User: How does a binder grip a site where oily side chains sit among charged ones? My target is the transcriptional regulator MraZ from Rhodospirillales, and my design is a 63-residue minibinder.

Target: MLALFTSTYTNKVDKKGRVSVPAPFRTLAAAQGFQGIYVYPSLDFPAIDGAGLTYFERLAAAVDDLAPFSAEREAFSTAIFGASHQLAFDPEGRISLPEGLMAHAGITESLVFVGLGQQFRIWEPAAFAQMNAQAAQITRESRGRLNWPGRGANGGGAA

Starting binder: MSLISQFPLLKANYKAAIRAFRKLIAYFERKGDPELYDVFKEKYEFLLRYEREFEEEEERRRQ

The two are predicted to dock like this:
């Protein structure tokens, strides 16, 4: 089974902060062993990052590779795991988004789920449209230059 | 703009967080996980761009 979140879905947020999670996302998350999703504020976008249990298990394994009691392990665990929310699906496939996450993303009455492969992202619709327009512009410019790392990079064996 | 300011625990320990992301990138490269490698590389580069901003804010706070 492919463990990939794909496609883009727009859903409304009700007055209690509940939103339907797309059925394909619910199916994939449930197949990972939890009837829900894990979400946390994105570091680099005004958006919410989301994933299923398998993603978080791989992340936890990477964190366990950090030295016990190190400042690095403590900082990452507190900032990411401490800021993460485990959101179970209700019987109708909805989740309740915490107010802090909605504020971080600027979400009020609707949102967009965006599949990104091993994870997904949740955006305010206008913010997503703006980001998507910028990405399309960059792609057109990059296609003309062919700046693929293996082709345009003259690195002396960087590892 | 200052999305990092919305992560108070990360802001309080941003140097340790930068080191953690660097080590996680190395971990995912070692495990052959290019997707998570790319995810954490992007976030690491984002944190480096704002590291100077955090240091300047810390100095002003002490005065």
């Amino acid at each position: 089974m492919l463990a990939l979140f794909t496609s883009t879905y727009t859903n409304k947020v009700d007055k209690k902060g509940r939103v339907s999670v797309p059925a394909p996302f619910r199916t994939l998350a449930a197949a990972q062993g939890f009837q829900g999703i894990y979400v946390y504020p994105s570091l680099d976008f005004p958006a919410i990052d989301g994933a299923g249990l398998t993603y978080f298990e791989r992340l936890a394994a990477a964190v366990d590779d950090l030295a016990p009691f190190s400042a690095e392990r403590e900082a990452f665990s507190t900032a990411i795991f401490g800021a993460s929310h485990q959101l179970a699906f209700d019987p109708e496939g909805r989740i309740s988004l915490p107010e802090g996450l909605m504020a971080h993303a600027g979400i009020t009455e609707s949102l967009v789920f965006v599949g990104l492969g091993q994870q997904f992202r949740i955006w305010e619709p206008a913010a997503f449209a703006q980001m998507n327009a910028q990405a399309a512009q960059i792609t057109r410019e990059s296609r003309g230059r062919l700046n693929w790392p293996g082709r345009g990079a003259n690195g002396g064996g960087a590892a | 703009m200052s999305l990092i300011s919305q992560f108070p625990l990360l802001k309080a320990n941003y140097k340790a967080a930068i080191r953690a992301f660097r080590k996680l990138i190395a971990y995912f490269e070692r495990k052959g996980d290019p997707e998570l490698y790319d995810v954490f590389k992007e976030k690491y580069e984002f944190l480096l761009r704002y590291e100077r901003e955090f240091e300047e804010e810390e100095e002003r706070r002490r005065q």

Advisor: It has to cover the nonpolar surface while leaving the charges either paired or in water. All structures and effects here are predicted, and none is measured. Two binder helices lie across target L43, L59 and F76, near the acidic target residues D44, D49 and E72. Substitutions always refer to the binder.

User: Binder F46, in helix 2, rests on target L43 and D44. Does F46→N improve binding?

Advisor: No, predicted binding stays about the same. Asparagine hydrogen-bonds to target D44, perhaps offsetting the lost ring. The start remains the best design so far.

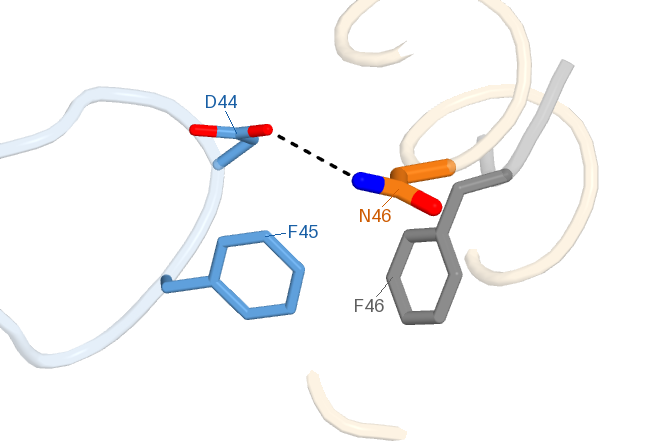
F46→N near target D44 and F45, with the old binder overlaid on the new pose, the old side chain gray, the new orange and target residues blue. Each close-up shows one of several predicted models, with close polar atoms joined by dashes; the text goes by what most predictions agree on, which may be fewer bonds.

User: K43 forms salt bridges with target D44 and D49, close to positive target R121. Is K43→I an upgrade?

Advisor: No, a predicted downgrade, with no reliable placement of the binder. Isoleucine cannot pair with either acid, which probably explains the loss.

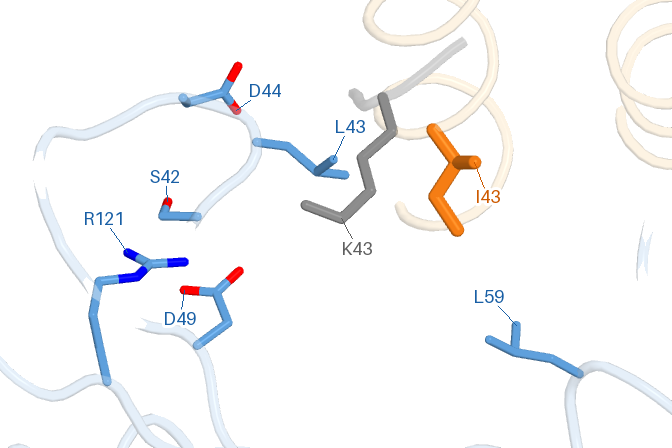
K43→I among target S42, L43, D44, D49, L59 and R121.

User: Is binding lower or higher after K43→R, which keeps the charge beside those acids?

Advisor: Lower, in the prediction. The pose is uncertain, but charge alone seems insufficient: arginine's broader tip may fit poorly beside target R121.

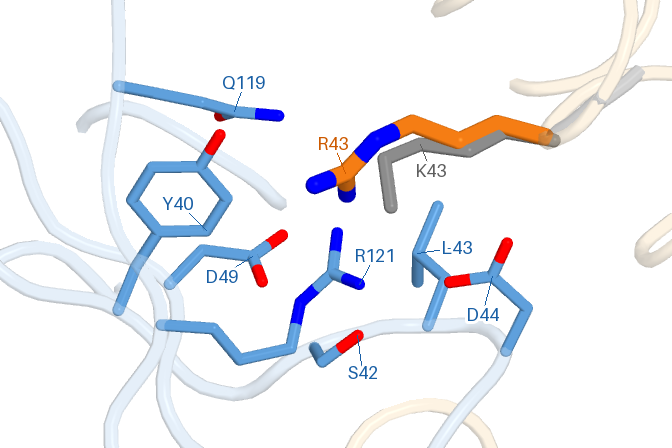
K43→R overlaid on the earlier pose, near target D44, D49, Q119 and R121.

User: A16, in helix 1, touches target A71. Should we expect improvement from A16→N?

Advisor: No, expect no meaningful change. Asparagine keeps that contact, suggesting some spare room here. Alanine stays.

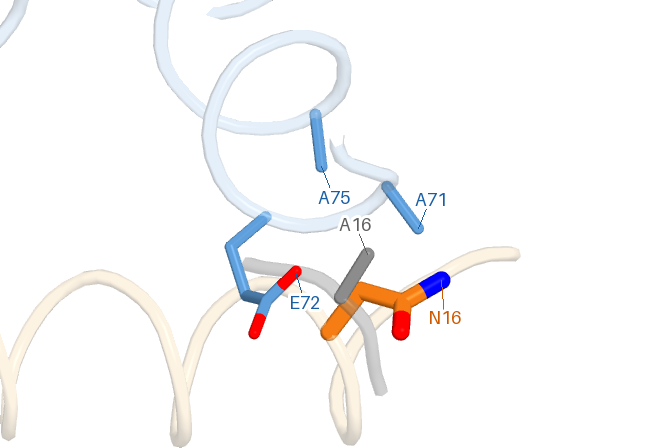
A16→N beside target A71, E72 and A75.

User: F40 lies against target L59 and F76. Does F40→V weaken or strengthen binding?

Advisor: It weakens predicted binding and leaves the pose unresolved. Valine is probably too short to reach across this nonpolar patch.

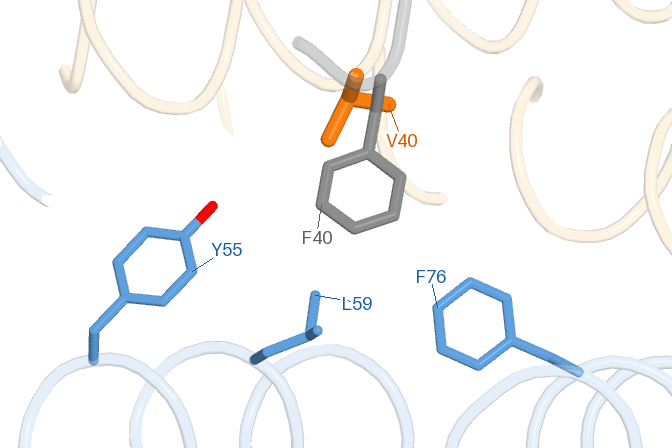
F40→V with target Y55, L59 and F76.

User: Does F40→L, at the same patch, bind better?

Advisor: No, it is predicted to bind worse, again without a dependable pose. Both replacements are hydrophobic, so the ring's size or flat shape likely matters.

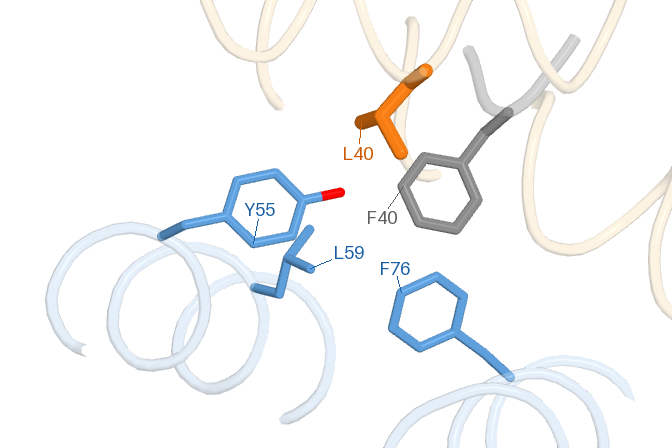
F40→L with target Y55, L59 and F76.

User: R19 leans on target E72 and forms a salt bridge with it. Is R19→Y an upgrade?

Advisor: No, a computed downgrade. Its contacts are uncertain, but neutral tyrosine presumably cannot make up for the charge pair.

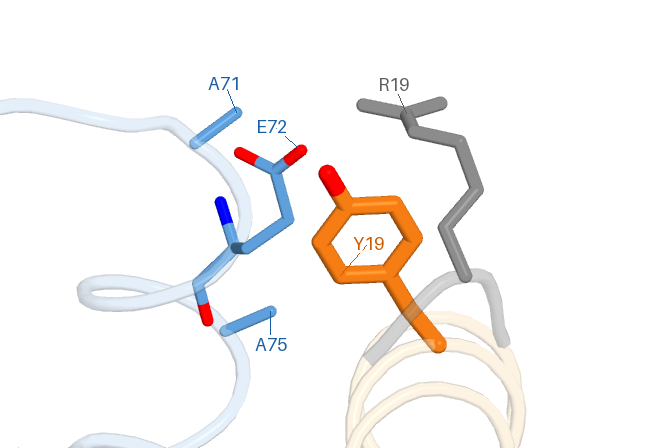
R19→Y near target A71, E72 and A75.

User: K23 also pairs with target E72, and touches target L66. Is binding lower or higher after K23→N?

Advisor: Lower, as modelled, with no clear pose. Asparagine lacks both the charge and the long carbon chain that seem to suit those neighbours.

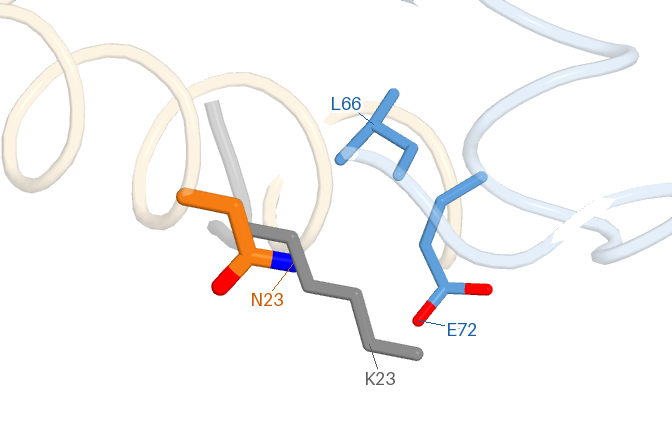
K23→N beside target L66 and E72.

User: If K43→Y replaces the lysine bridging target D44 and D49, should we expect improvement?

Advisor: No, expect a decline. No trustworthy pose emerges, but the three replacements together suggest that this spot prefers a slender, positive side chain.

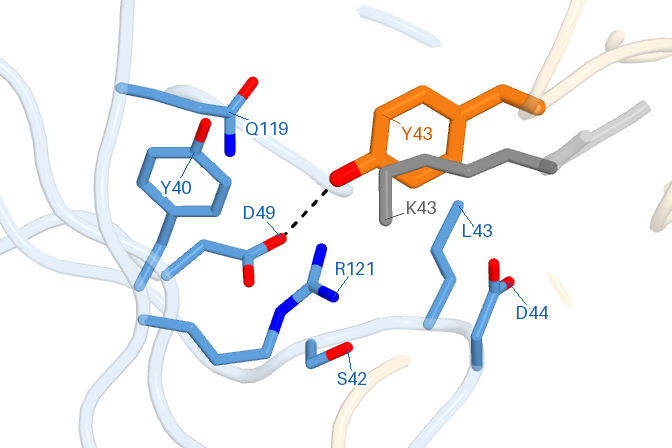
K43→Y near target D44, D49, Q119 and R121.

User: A20 sits against target E72. Does A20→H weaken or strengthen binding?

Advisor: It weakens computed binding. The placement is unclear, though a ring may crowd this close approach. The start is still the best design so far.

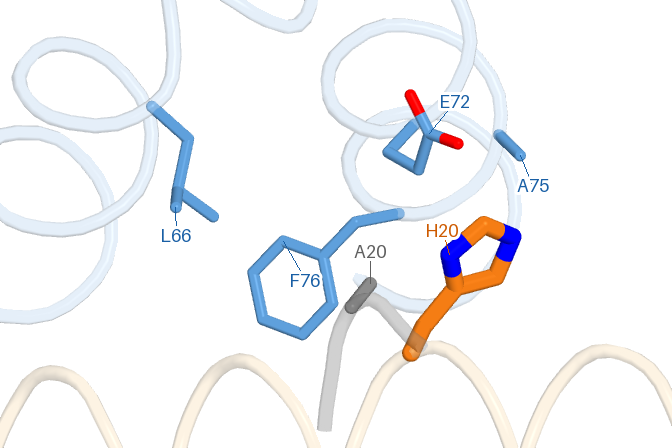
A20→H among target L66, E72, A75 and F76.

User: One variant combines F7→N, A20→G, F21→Y and F46→N. Loop residue F7 touches target P41, S42, L43 and H104; A20 meets target E72; F21 meets target L43 and F76; and F46 meets target L43 and D44. Does it bind better?

Advisor: Yes, predicted binding goes up, making this the best design so far. The binder shifts: N7 only grazes target S42 and H104, G20 skims target E72 and F76, Y21 rests on target F76, and N46 hydrogen-bonds to target D44. Binder E35 gains a salt bridge to target R58, while F40 loses contact with target F76. The new seating may help, but no single substitution can take the credit.

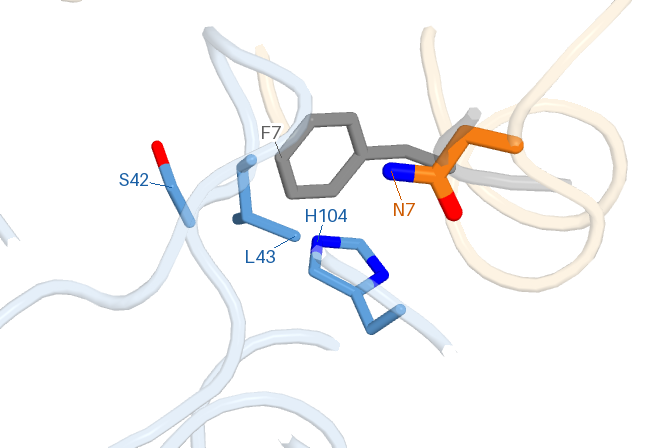
F7→N near target S42, L43 and H104, with the old binder overlaid on the new pose.

User: Now K23 contacts target L66 and E72, E42 has no steady partner, K43 bonds to target D44, D49 and Q119, and N46 to target D44. Is adding K23→F, E42→R, K43→L and N46→E an upgrade?

Advisor: No, a large predicted downgrade, without a credible pose. Removing both lysines and placing an acid near target D44 plausibly spoils the charge matching, though their effects cannot be separated. None is kept.

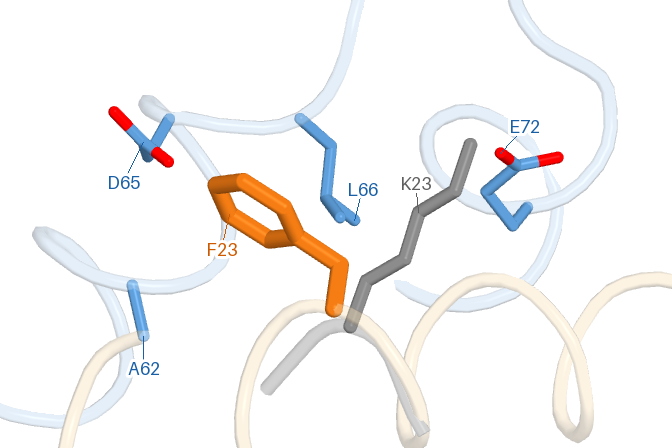
K23→F overlaid on the earlier pose, near target A62, D65, L66 and E72.

User: Y50 touches target D44 and hydrogen-bonds to its backbone. Is binding lower or higher after Y50→H?

Advisor: Higher, by prediction, so H50 is carried forward. Histidine keeps both interactions, and binder N46 settles against target D44 and F45. Other contacts vanish, including binder L10 with target L43, so the contacts do not clearly explain the gain.

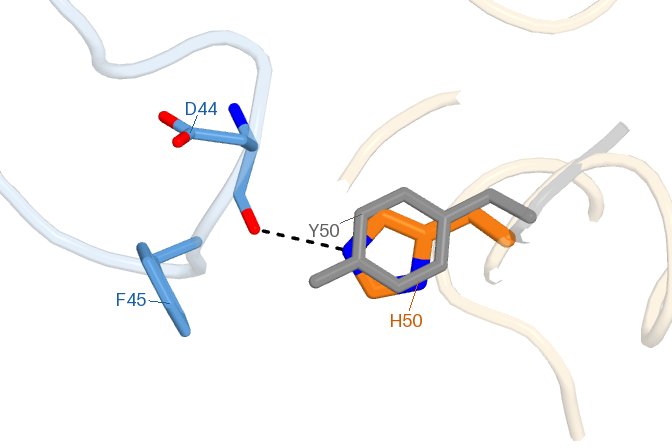
Y50→H beside target D44 and F45.

User: R19 still pairs with target E72. Should we expect R19→H to improve the binder?

Advisor: No, expect a decline. Histidine, shorter and mostly neutral, finds no lasting target contact. As with tyrosine, the missing salt bridge is the likely cost.

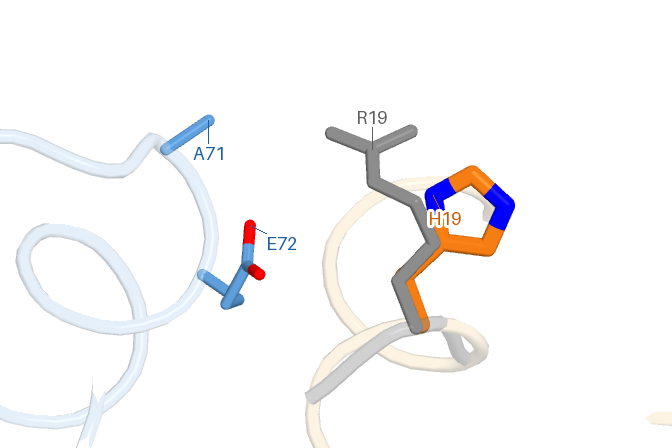
R19→H near target A71 and E72.

User: N7 now just brushes target H104. Does N7→R weaken or strengthen binding?

Advisor: It greatly weakens predicted binding, and the pose becomes uncertain. So faint a contact hardly explains that; a long, charged side chain may be difficult to accommodate here.

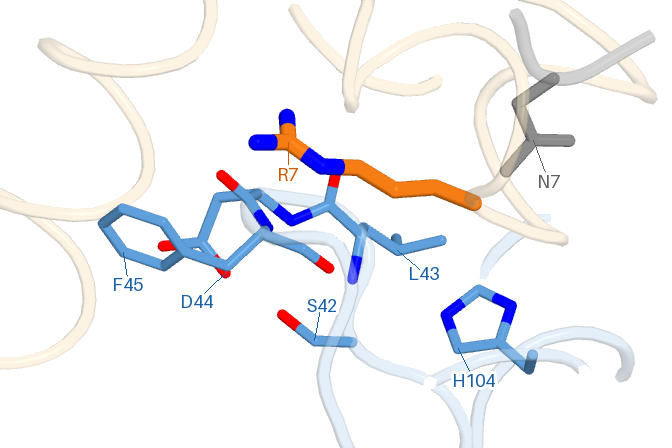
N7→R overlaid on the earlier pose, near target S42, L43, D44, F45 and H104.

User: A17, in helix 1, scarcely reaches target F76. Does A17→F make the binder bind better?

Advisor: Yes, predicted binding rises sharply, giving a new best design so far. The ring nestles against target L43, A75, F76 and A79, probably filling a hydrophobic hollow that alanine leaves open. Binder L10 also regains target L43, and binder N13 meets target A75.

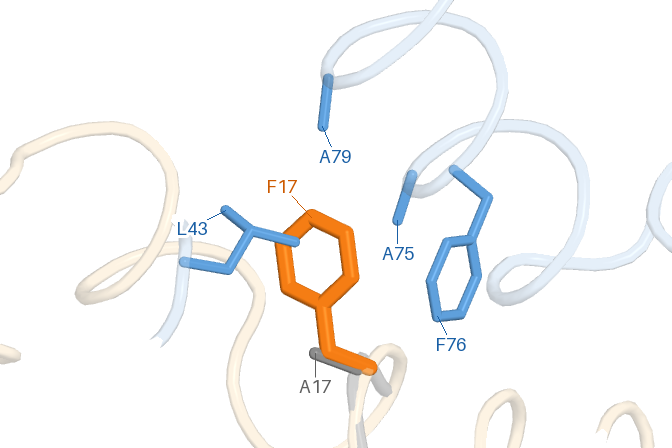
A17→F among target L43, A75, F76 and A79.

User: G20 lightly contacts target L66, E72 and F76. Is G20→K an upgrade?

Advisor: No, a steep predicted downgrade. Lysine presses on target E72 and F76 without forming a salt bridge. Some contacts appear elsewhere, but binder N13, A16 and L24 lose target A75, A71 and A62, respectively. As with histidine here, bulk probably disturbs the seating of helix 1.

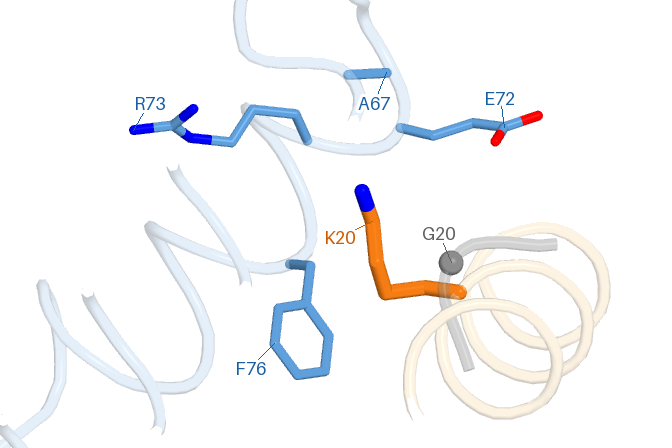
G20→K near target A67, E72, R73 and F76.

User: N46 hydrogen-bonds to target D44 and lies against it and target F45. Is binding lower or higher after N46→I?

Advisor: Neither; the prediction is essentially the same. Isoleucine touches both residues without the hydrogen bond, suggesting that bond is dispensable. Asparagine stays.

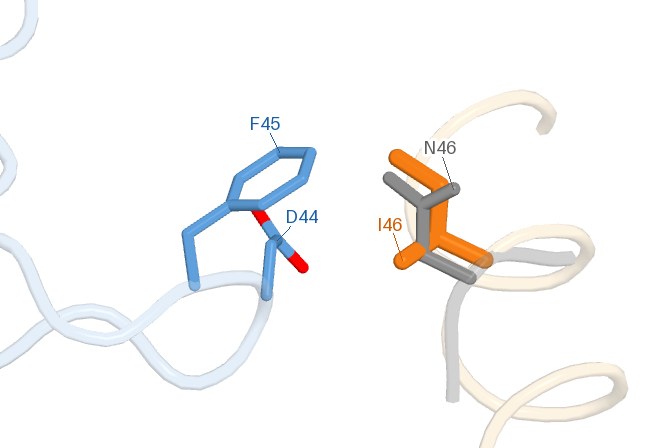
N46→I beside target D44 and F45.

User: Which design is best overall?

Advisor: The one carrying F7→N, A17→F, A20→G, F21→Y, F46→N and Y50→H. It has a confidently modelled interface and is predicted to bind far better than the start.

Final binder: MSLISQNPLLKANYKAFIRGYRKLIAYFERKGDPELYDVFKEKYENLLRHEREFEEEEERRRQ

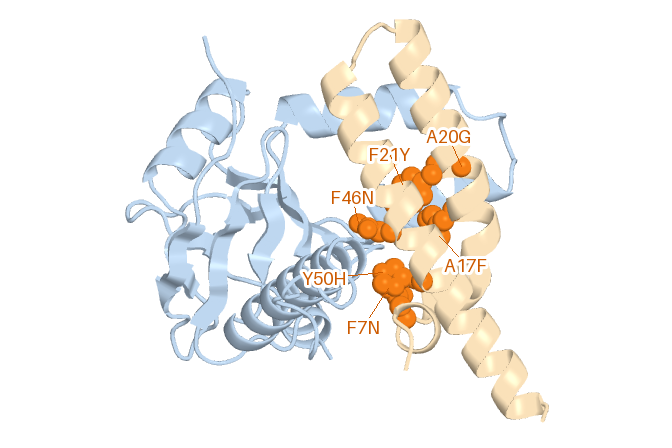
The final complex, with the target pale blue, the binder pale orange and side chains that differ from the start as orange spheres.

User: What does this target want from a binder?

Advisor: The predictions favor a hydrophobic centre flanked by paired charges. Phenylalanine suits binder position 17, against target L43, A75, F76 and A79, and position 40, against target Y55 and L59. Long, positive R19 and K23 pair with target E72, while position 43 does best with lysine for target D44 and D49. Histidine is favored over tyrosine at 50, and position 20 is best kept tiny. Positions 16 and 46 tolerate the substitutions tried singly.

The predictions argue against bulk at 20, arginine at 7, smaller aliphatic side chains at 40, and giving up the salt bridges at 19, 23 and 43.